Designing a Minibinder Against Loessnervirus Gp25

The target is Gp25, a protein from Loessnervirus, and the sequence used may cover only one of its domains.

Target sequence: MQLNELSAAVEKAASNSASQKVFVDQLTEKFNAGVKTIRVFVEEMNTWSEVELEPFWNLQNDKWIKLSQYQGSLQGIQTSLQTALDQAIEGLTNPPAAKPAPVEDVK

Starting binder, 68 residues: SPELMAGFRRFSRELNKAADENDRRAVKRAARDFRRVVRASRDRARREGYSEEVVATLERMMDLLDQL

This is the structural model for those sequences.
């Protein structure tokens, strides 16, 4: 019985990517509505700041692209790694037999 | 192989922790650590005369871990 123990990590990567996409889409709606600045909380300074929307969107979109690439990498190797592990476990369970001398059928 | 299965369980635990903390360096570390276990299994399989299919499968696992 194989364990799919990578699924939690894949789900977390997908959740992180999806949440960032929702945020980027919200910023896109503001951009299309003509908004030029927004207020954001800057954790480094522990304060609210007014920032230009388009540069901020670019930063957030870049973050989403990176999260999406990581999600794709994990999803891309998940099945292959699980399959290879299952094959390796099965193959290692059957150790090589000693090589017998060739036998001839005497009948 | 208990060593390979134990290594995979450690890898999965560390990978899930790194994903919960969004710690990409910890992901690479977990992959590198498991890769060492896979390599040891590959080296043993060669010494003990397992088929080339088993060796190739273990080498494929190392290549997949390098992609993380």
């Amino acid at each position: 019985m194989q364990l799919n123990e990578l699924s939690a990590a894949v789900e977390k990567a997908a959740s992180n990517s999806a949440s960032q996409k929702v945020f980027v889409d919200q910023l896109t709606e503001k951009f299309n509505a003509g908004v030029k600045t927004i207020r954001v909380f800057v954790e480094e300074m522990n304060t609210w700041s007014e920032v230009e929307l388009e540069p901020f969107w670019n930063l957030q979109n870049d973050k989403w692209i990176k999260l999406s690439q990581y999600q794709g990498s994990l999803q891309g190797i998940q099945t292959s790694l699980q399959t290879a592990l299952d094959q390796a476990i099965e193959g290692l369970t059957n150790p090589p037999a000693a090589k017998p001398a060739p036998v001839e059928d005497v009948k | 192989s208990p060593e390979l299965m134990a290594g995979f369980r450690r890898f999965s635990r560390e990978l899930n922790k790194a994903a919960d903390e969004n710690d990409r360096r910890a992901v690479k570390r977990a992959a590198r650590d498991f890769r060492r276990v896979v390599r040891a299994s590959r080296d043993r399989a060669r010494r003990e005369g397992y088929s080339e299919e088993v060796v190739a499968t273990l080498e494929r696992m190392m290549d997949l871990l390098d992609q993380l």

The starting site is mainly helical. The binder's third helix lies along the target's Ile77, Leu81, Leu85, Ala88 and Leu92, while its second helix reaches the target's Glu5, Ala9, Lys12 and Tyr70. All structures and effects described here come from computation, with no experimental measurement. Each design makes substitutions in the current lead, the best binder so far.

1. Leu64Gln brings a predicted decline in affinity from the starting binder. In the third helix, leucine packs against the target's Ile77, Ser80 and Leu81. Glutamine hydrogen-bonds to the Ser80 backbone but loses both hydrophobic partners, probably a poor trade on this nonpolar surface.

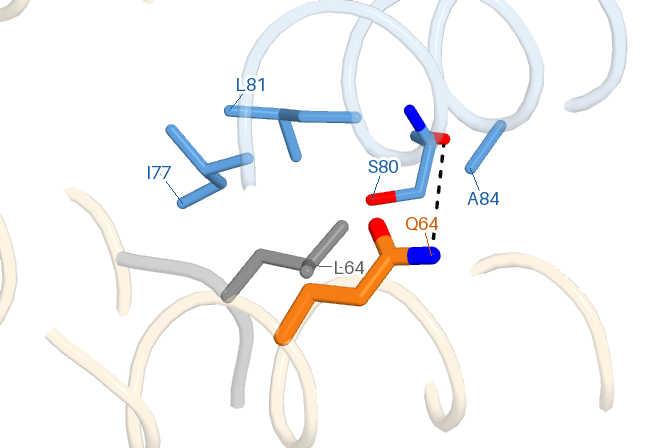
Leu64Gln beside the target's Ile77, Ser80, Leu81 and Ala84, with the old side chain gray, the new one orange and target residues blue. The close-ups each come from a single predicted structure, whose polar contacts are dashed; the description keeps to bonds found in a majority of the models.

2. Phe8Leu + Ser12Tyr + Met61Phe renders the binder far less sticky in the prediction. The binder's Phe8 and Ser12 originally touch the target's Leu85 and Glu5, respectively, while Met61 lies against Leu81, Ala84 and Leu85. A rigid ring may fit there less well than flexible methionine, but no reliable complex emerges and the three effects cannot be separated.

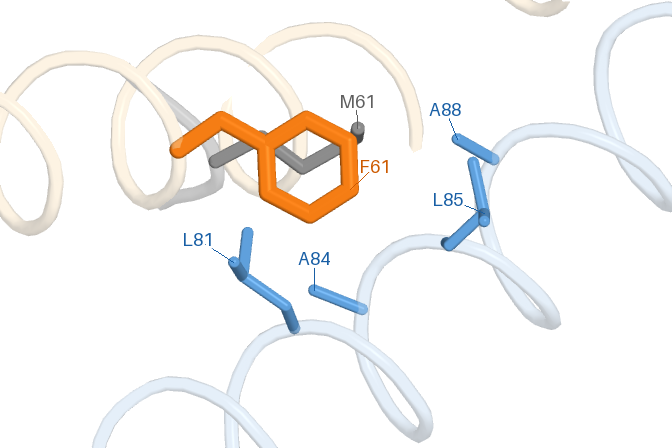
Met61Phe with the target's Leu81, Ala84, Leu85 and Ala88.

3. Following Leu4Gln, predicted affinity increases. This first-helix leucine packs against the target's Leu85 and Ile89, whereas glutamine hydrogen-bonds to the target's Ser49 in a different binding pose. The gain may owe more to that rearrangement than to one bond. This design becomes the current lead.

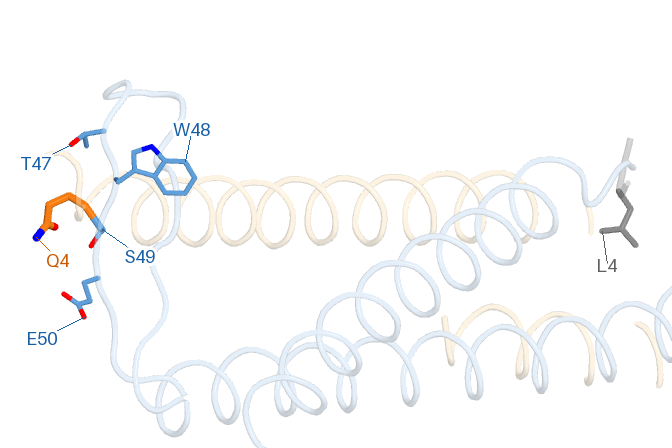
Leu4Gln near the target's Thr47, Trp48, Ser49 and Glu50, with the old binder superposed on the new pose.

4. Ser12Ala + Arg60Lys + Leu64Phe gives a large predicted decline from the current lead. In the lead, binder Ser12 has no stable partner, Arg60 grazes the target's Ser80 and Ala84, and Leu64 packs against Ser80 and Leu81. Position 64 has the most contact to lose, but the variant cannot be placed reliably and the cause stays open.

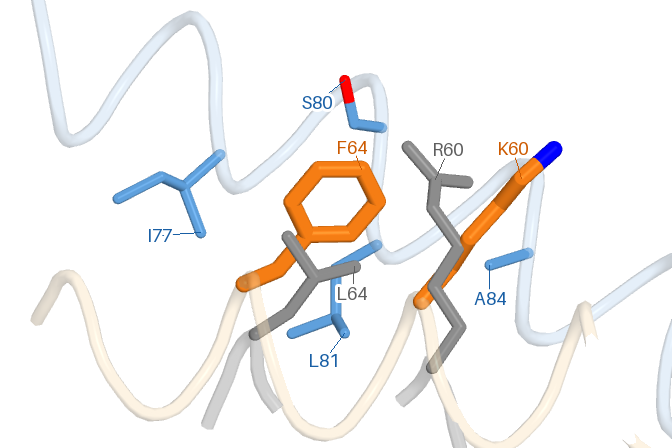
Leu64Phe and Arg60Lys with the target's Ile77, Ser80, Leu81 and Ala84.

5. Glu3Tyr + Leu65Glu is expected to make the binder much less sticky. Binder Glu3, in the first helix, has no lasting target contact, while Leu65 in the third rests on the target's Leu81. Putting a charge against leucine is plausibly costly, although no dependable pose is available to check this.

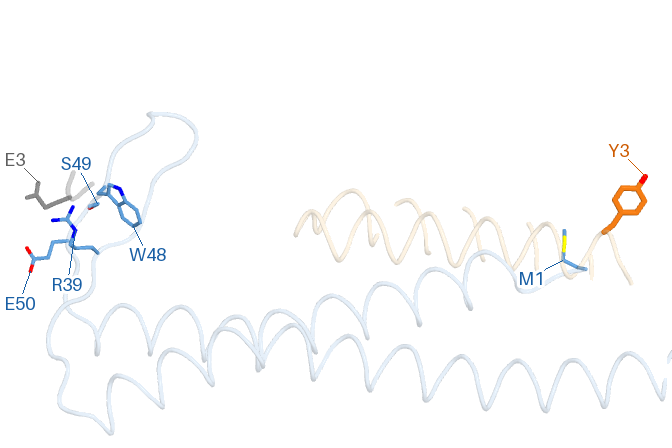
Glu3Tyr near the target's Met1, Arg39, Trp48, Ser49 and Glu50, with the variant superposed on the earlier pose.

6. With Met5Arg + Leu15Arg + Ser41Ala, modelled affinity rises above the current lead. Binder position 5 gives up its packing against the target's Trp48, and positions 15 and 41 in the second helix have no stable partner before or after. The pose shifts and binder Phe34 meets the target's Gln2, but these contacts do not explain the gain. All three substitutions are carried forward.

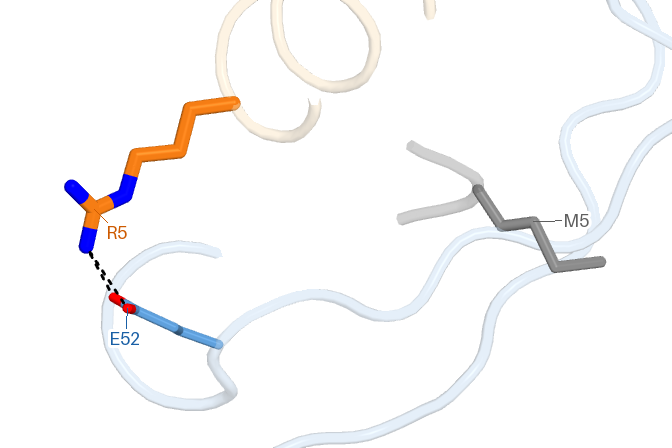
Met5Arg near the target's Glu52, with the old binder superposed on the new pose.

7. Arg24Ile + Leu58Tyr produces a steep fall in predicted affinity. Binder position 24 still touches the target's Tyr70, and position 58 still touches Ala88. Elsewhere, although some new contacts form, binder Asp23 loses its salt bridge to the target's Lys12 and binder Val54 leaves the target's Leu92. The bulkier tyrosine may disturb how the third helix sits, though either substitution could be responsible.

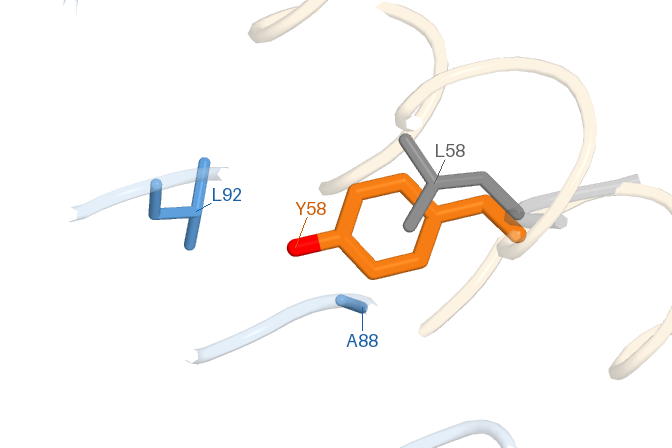
Leu58Tyr with the target's Ala88 and Leu92.

8. Tyr50Ile leaves the binder far less sticky in the model. From the loop before the third helix, tyrosine covers the target's Leu92, Pro95 and Pro96, while isoleucine reaches only Leu92. Aromatic rings stack well on prolines, so losing the ring probably matters. The shifted pose also brings binder Asp33 close to the target's Glu5, pairing two negative charges.

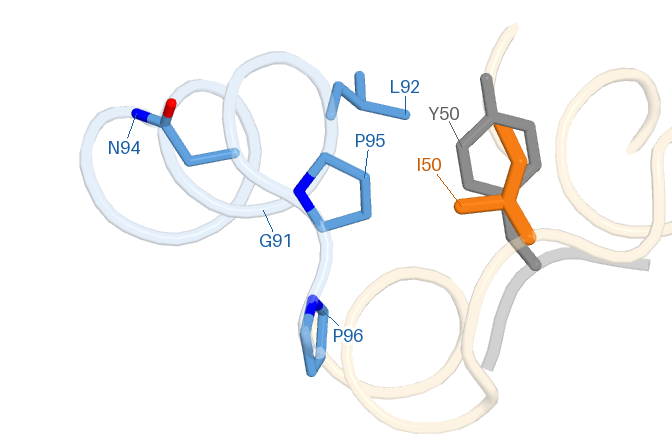
Tyr50Ile with the target's Gly91, Leu92, Asn94, Pro95 and Pro96.

9. After Leu64Phe alone, computed affinity decreases sharply. Leucine packs against the target's Ser80 and Leu81, but phenylalanine only brushes Ser80. The binder shifts, losing the salt bridge from its Asp23 to the target's Lys12 and the contact from its Arg24 to Tyr70. Together with the glutamine result, this suggests that position 64 needs leucine's shape as well as its nonpolar character.

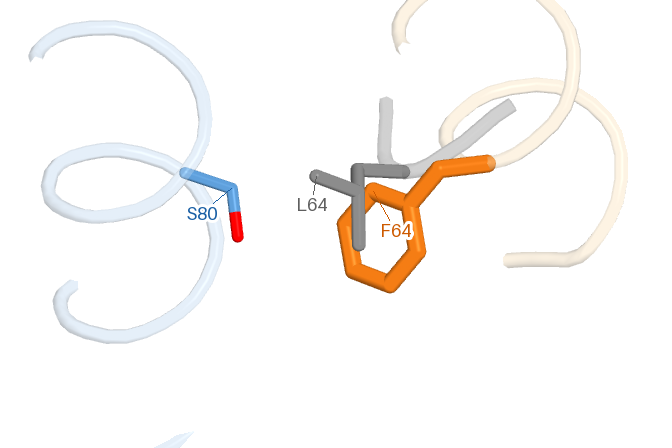
Leu64Phe beside the target's Ser80, with the old binder superposed on the new pose.

10. Phe8Trp + Ala30Leu shows no real departure from the current lead in predicted affinity. Binder Phe8 has no stable partner in the lead, whereas tryptophan reaches the target's Val42 and Phe56 in a shifted pose. Position 30, in the second helix, touches the target's Glu5 either way. Added contact need not bring a net gain, and the lead is unchanged.

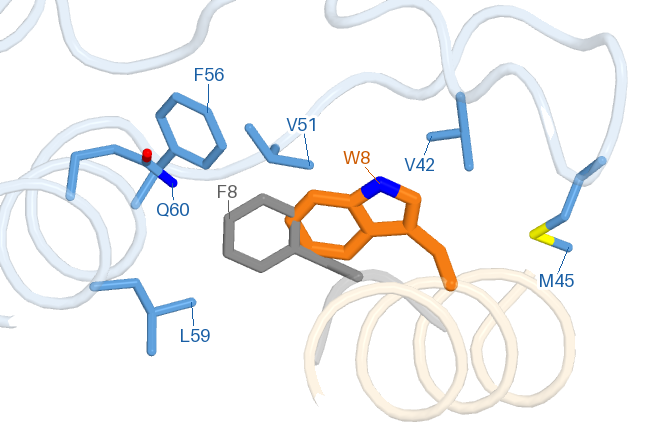
Phe8Trp with the target's Val42, Met45, Val51, Phe56, Leu59 and Gln60.

11. Phe11Tyr + Ala30Tyr renders the binder stickier in the prediction. Binder Phe11 packs against the target's Val42. After a shift in pose, Tyr11 packs against Phe56 and forms backbone hydrogen bonds with the target's Phe41 and Glu43. Binder Arg9 also pairs with the Phe41 backbone and touches Phe23, binder Arg10 packs on Phe41, and position 30 stays on Glu5.

This is strand pairing, in which a short binder segment lines up along a target strand. It plausibly explains the gain, but the bonds belong to the backbone, so neither new side chain can be credited alone. Both tyrosines enter the current lead.

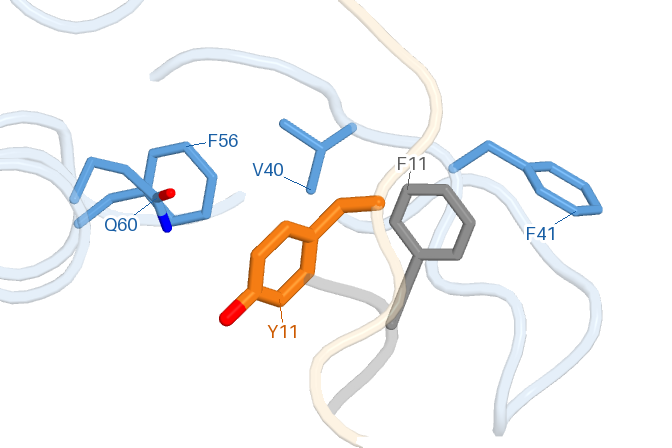
Phe11Tyr with the target's Val40, Phe41, Phe56 and Gln60, with the old binder superposed on the new pose.

12. Following Phe34Met, predicted affinity is about maintained. Both side chains reach from the second helix to the target's Met1, suggesting that this contact needs no aromatic ring. The lead keeps phenylalanine.

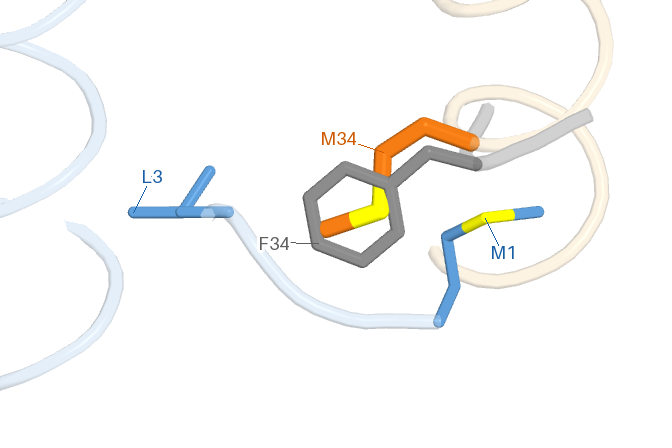
Phe34Met with the target's Met1 and Leu3.

13. Tyr11Phe + Arg24Ile + Arg47Lys brings a large predicted decline. Binder position 11 trades its backbone bonds and Phe56 contact for packing on the target's Val42 and Glu44, and binder Arg9 and Arg10 lose Phe41. Position 24 stays on the target's Tyr70, while position 47 loses a faint contact with Pro102. Broken strand pairing is a likely cause, though the missing hydroxyl cannot be singled out.

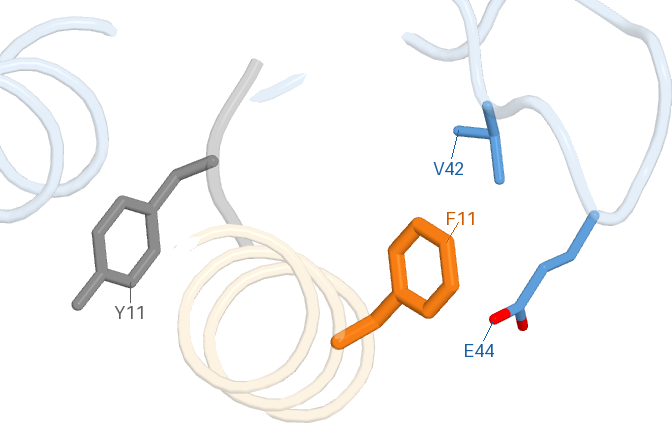
Tyr11Phe near the target's Val42 and Glu44, with the old binder superposed on the new pose.

14. Arg24Glu + Leu65Met is modelled to make the binder much less sticky. The two positions keep their respective target partners, Tyr70 and Leu81. Yet the pose shifts, and binder Arg9 and Arg10 again lose Phe41, this time with Tyr11 present. Distant substitutions can apparently unsettle the strand, and new packing by binder Phe8 on the target's Val51, Phe56 and Leu59 does not compensate.

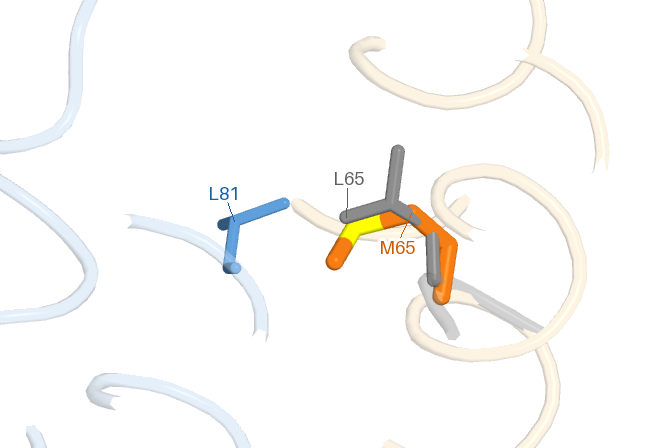
Leu65Met beside the target's Leu81.

15. With Ala45His + Glu48His, expected affinity drops far below the current lead. Near the end of the second helix, binder Ala45 and Glu48 only graze the target's Leu92 and Pro96, respectively. The variant has no trustworthy pose, and such light contacts do not explain so large a loss.

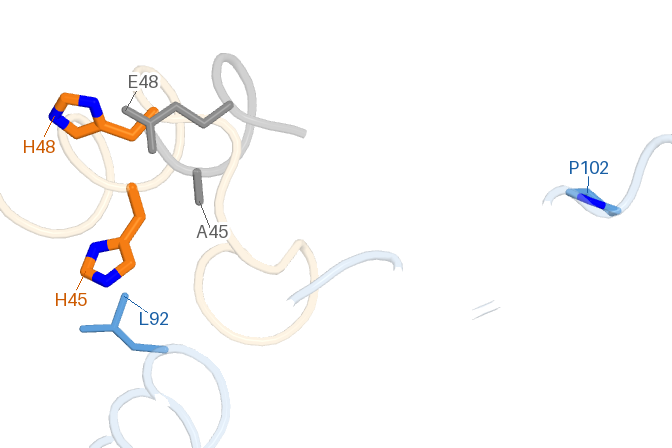
Ala45His and Glu48His with the target's Leu92 and Pro102.

16. Glu14Met + Tyr50Ile + Met61Arg gives a major predicted decline. In the lead, binder Glu14 contacts the target's Glu44, Tyr50 covers Leu92 and the two prolines, and Met61 packs against Leu81, Ala84 and Leu85. No reliable complex results. Tyr50Ile is already damaging alone in an earlier lead, and a charge at position 61 probably suits its nonpolar surroundings poorly.

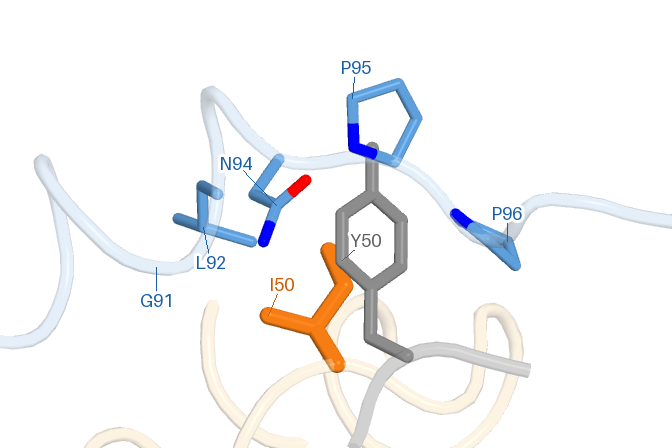
Tyr50Ile with the target's Gly91, Leu92, Asn94, Pro95 and Pro96, with the variant superposed on the earlier pose.

The best binder overall is design 11, carrying Leu4Gln + Met5Arg + Phe11Tyr + Leu15Arg + Ala30Tyr + Ser41Ala. Its interface is confidently modelled, and its predicted binding is far better than the starting binder's.

Final sequence: SPEQRAGFRRYSRERNKAADENDRRAVKRYARDFRRVVRAARDRARREGYSEEVVATLERMMDLLDQL

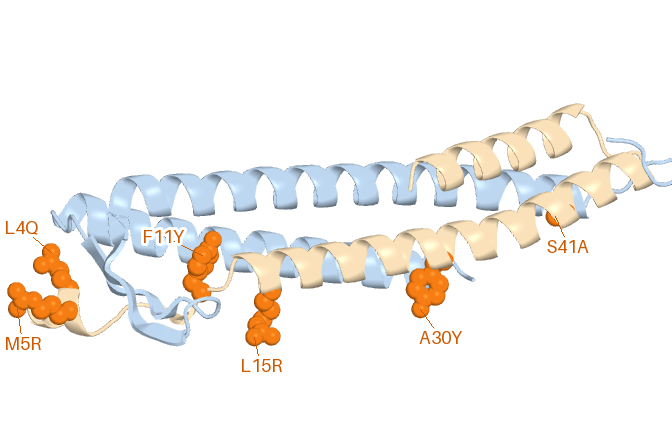
The final complex, with the target pale blue, the binder pale orange and side chains that differ from the start as orange spheres.

The predictions favor a binder that holds both the helical and the strand surfaces of Gp25. Along the target's helix from Ile77 to Leu92, they favor nonpolar, nonaromatic side chains: the binder's Val54, Leu58, Met61, Leu64 and Leu65. Beside these, binder Tyr50 supplies a ring for the target's Pro95 and Pro96. The evidence is firmest for positions 50 and 64, each tested alone.

At the target's strand, the favored design pairs its backbone with Arg39, Phe41 and Glu43 through binder positions 8, 9 and 11, with Tyr11 against Phe56. Complementary charges accompany this, with binder Arg10 and Arg15 meeting the target's Glu43 and binder Asp23 meeting Lys12. Position 34 accepts phenylalanine or methionine.

The predictions argue against glutamine or phenylalanine at binder position 64, removing the ring at 50, and changes that loosen the strand pairing. Charges at 61 or 65, rings at 58 or 61, histidines at 45 and 48, and replacing Arg24 also look unfavorable, though these appear only in combinations.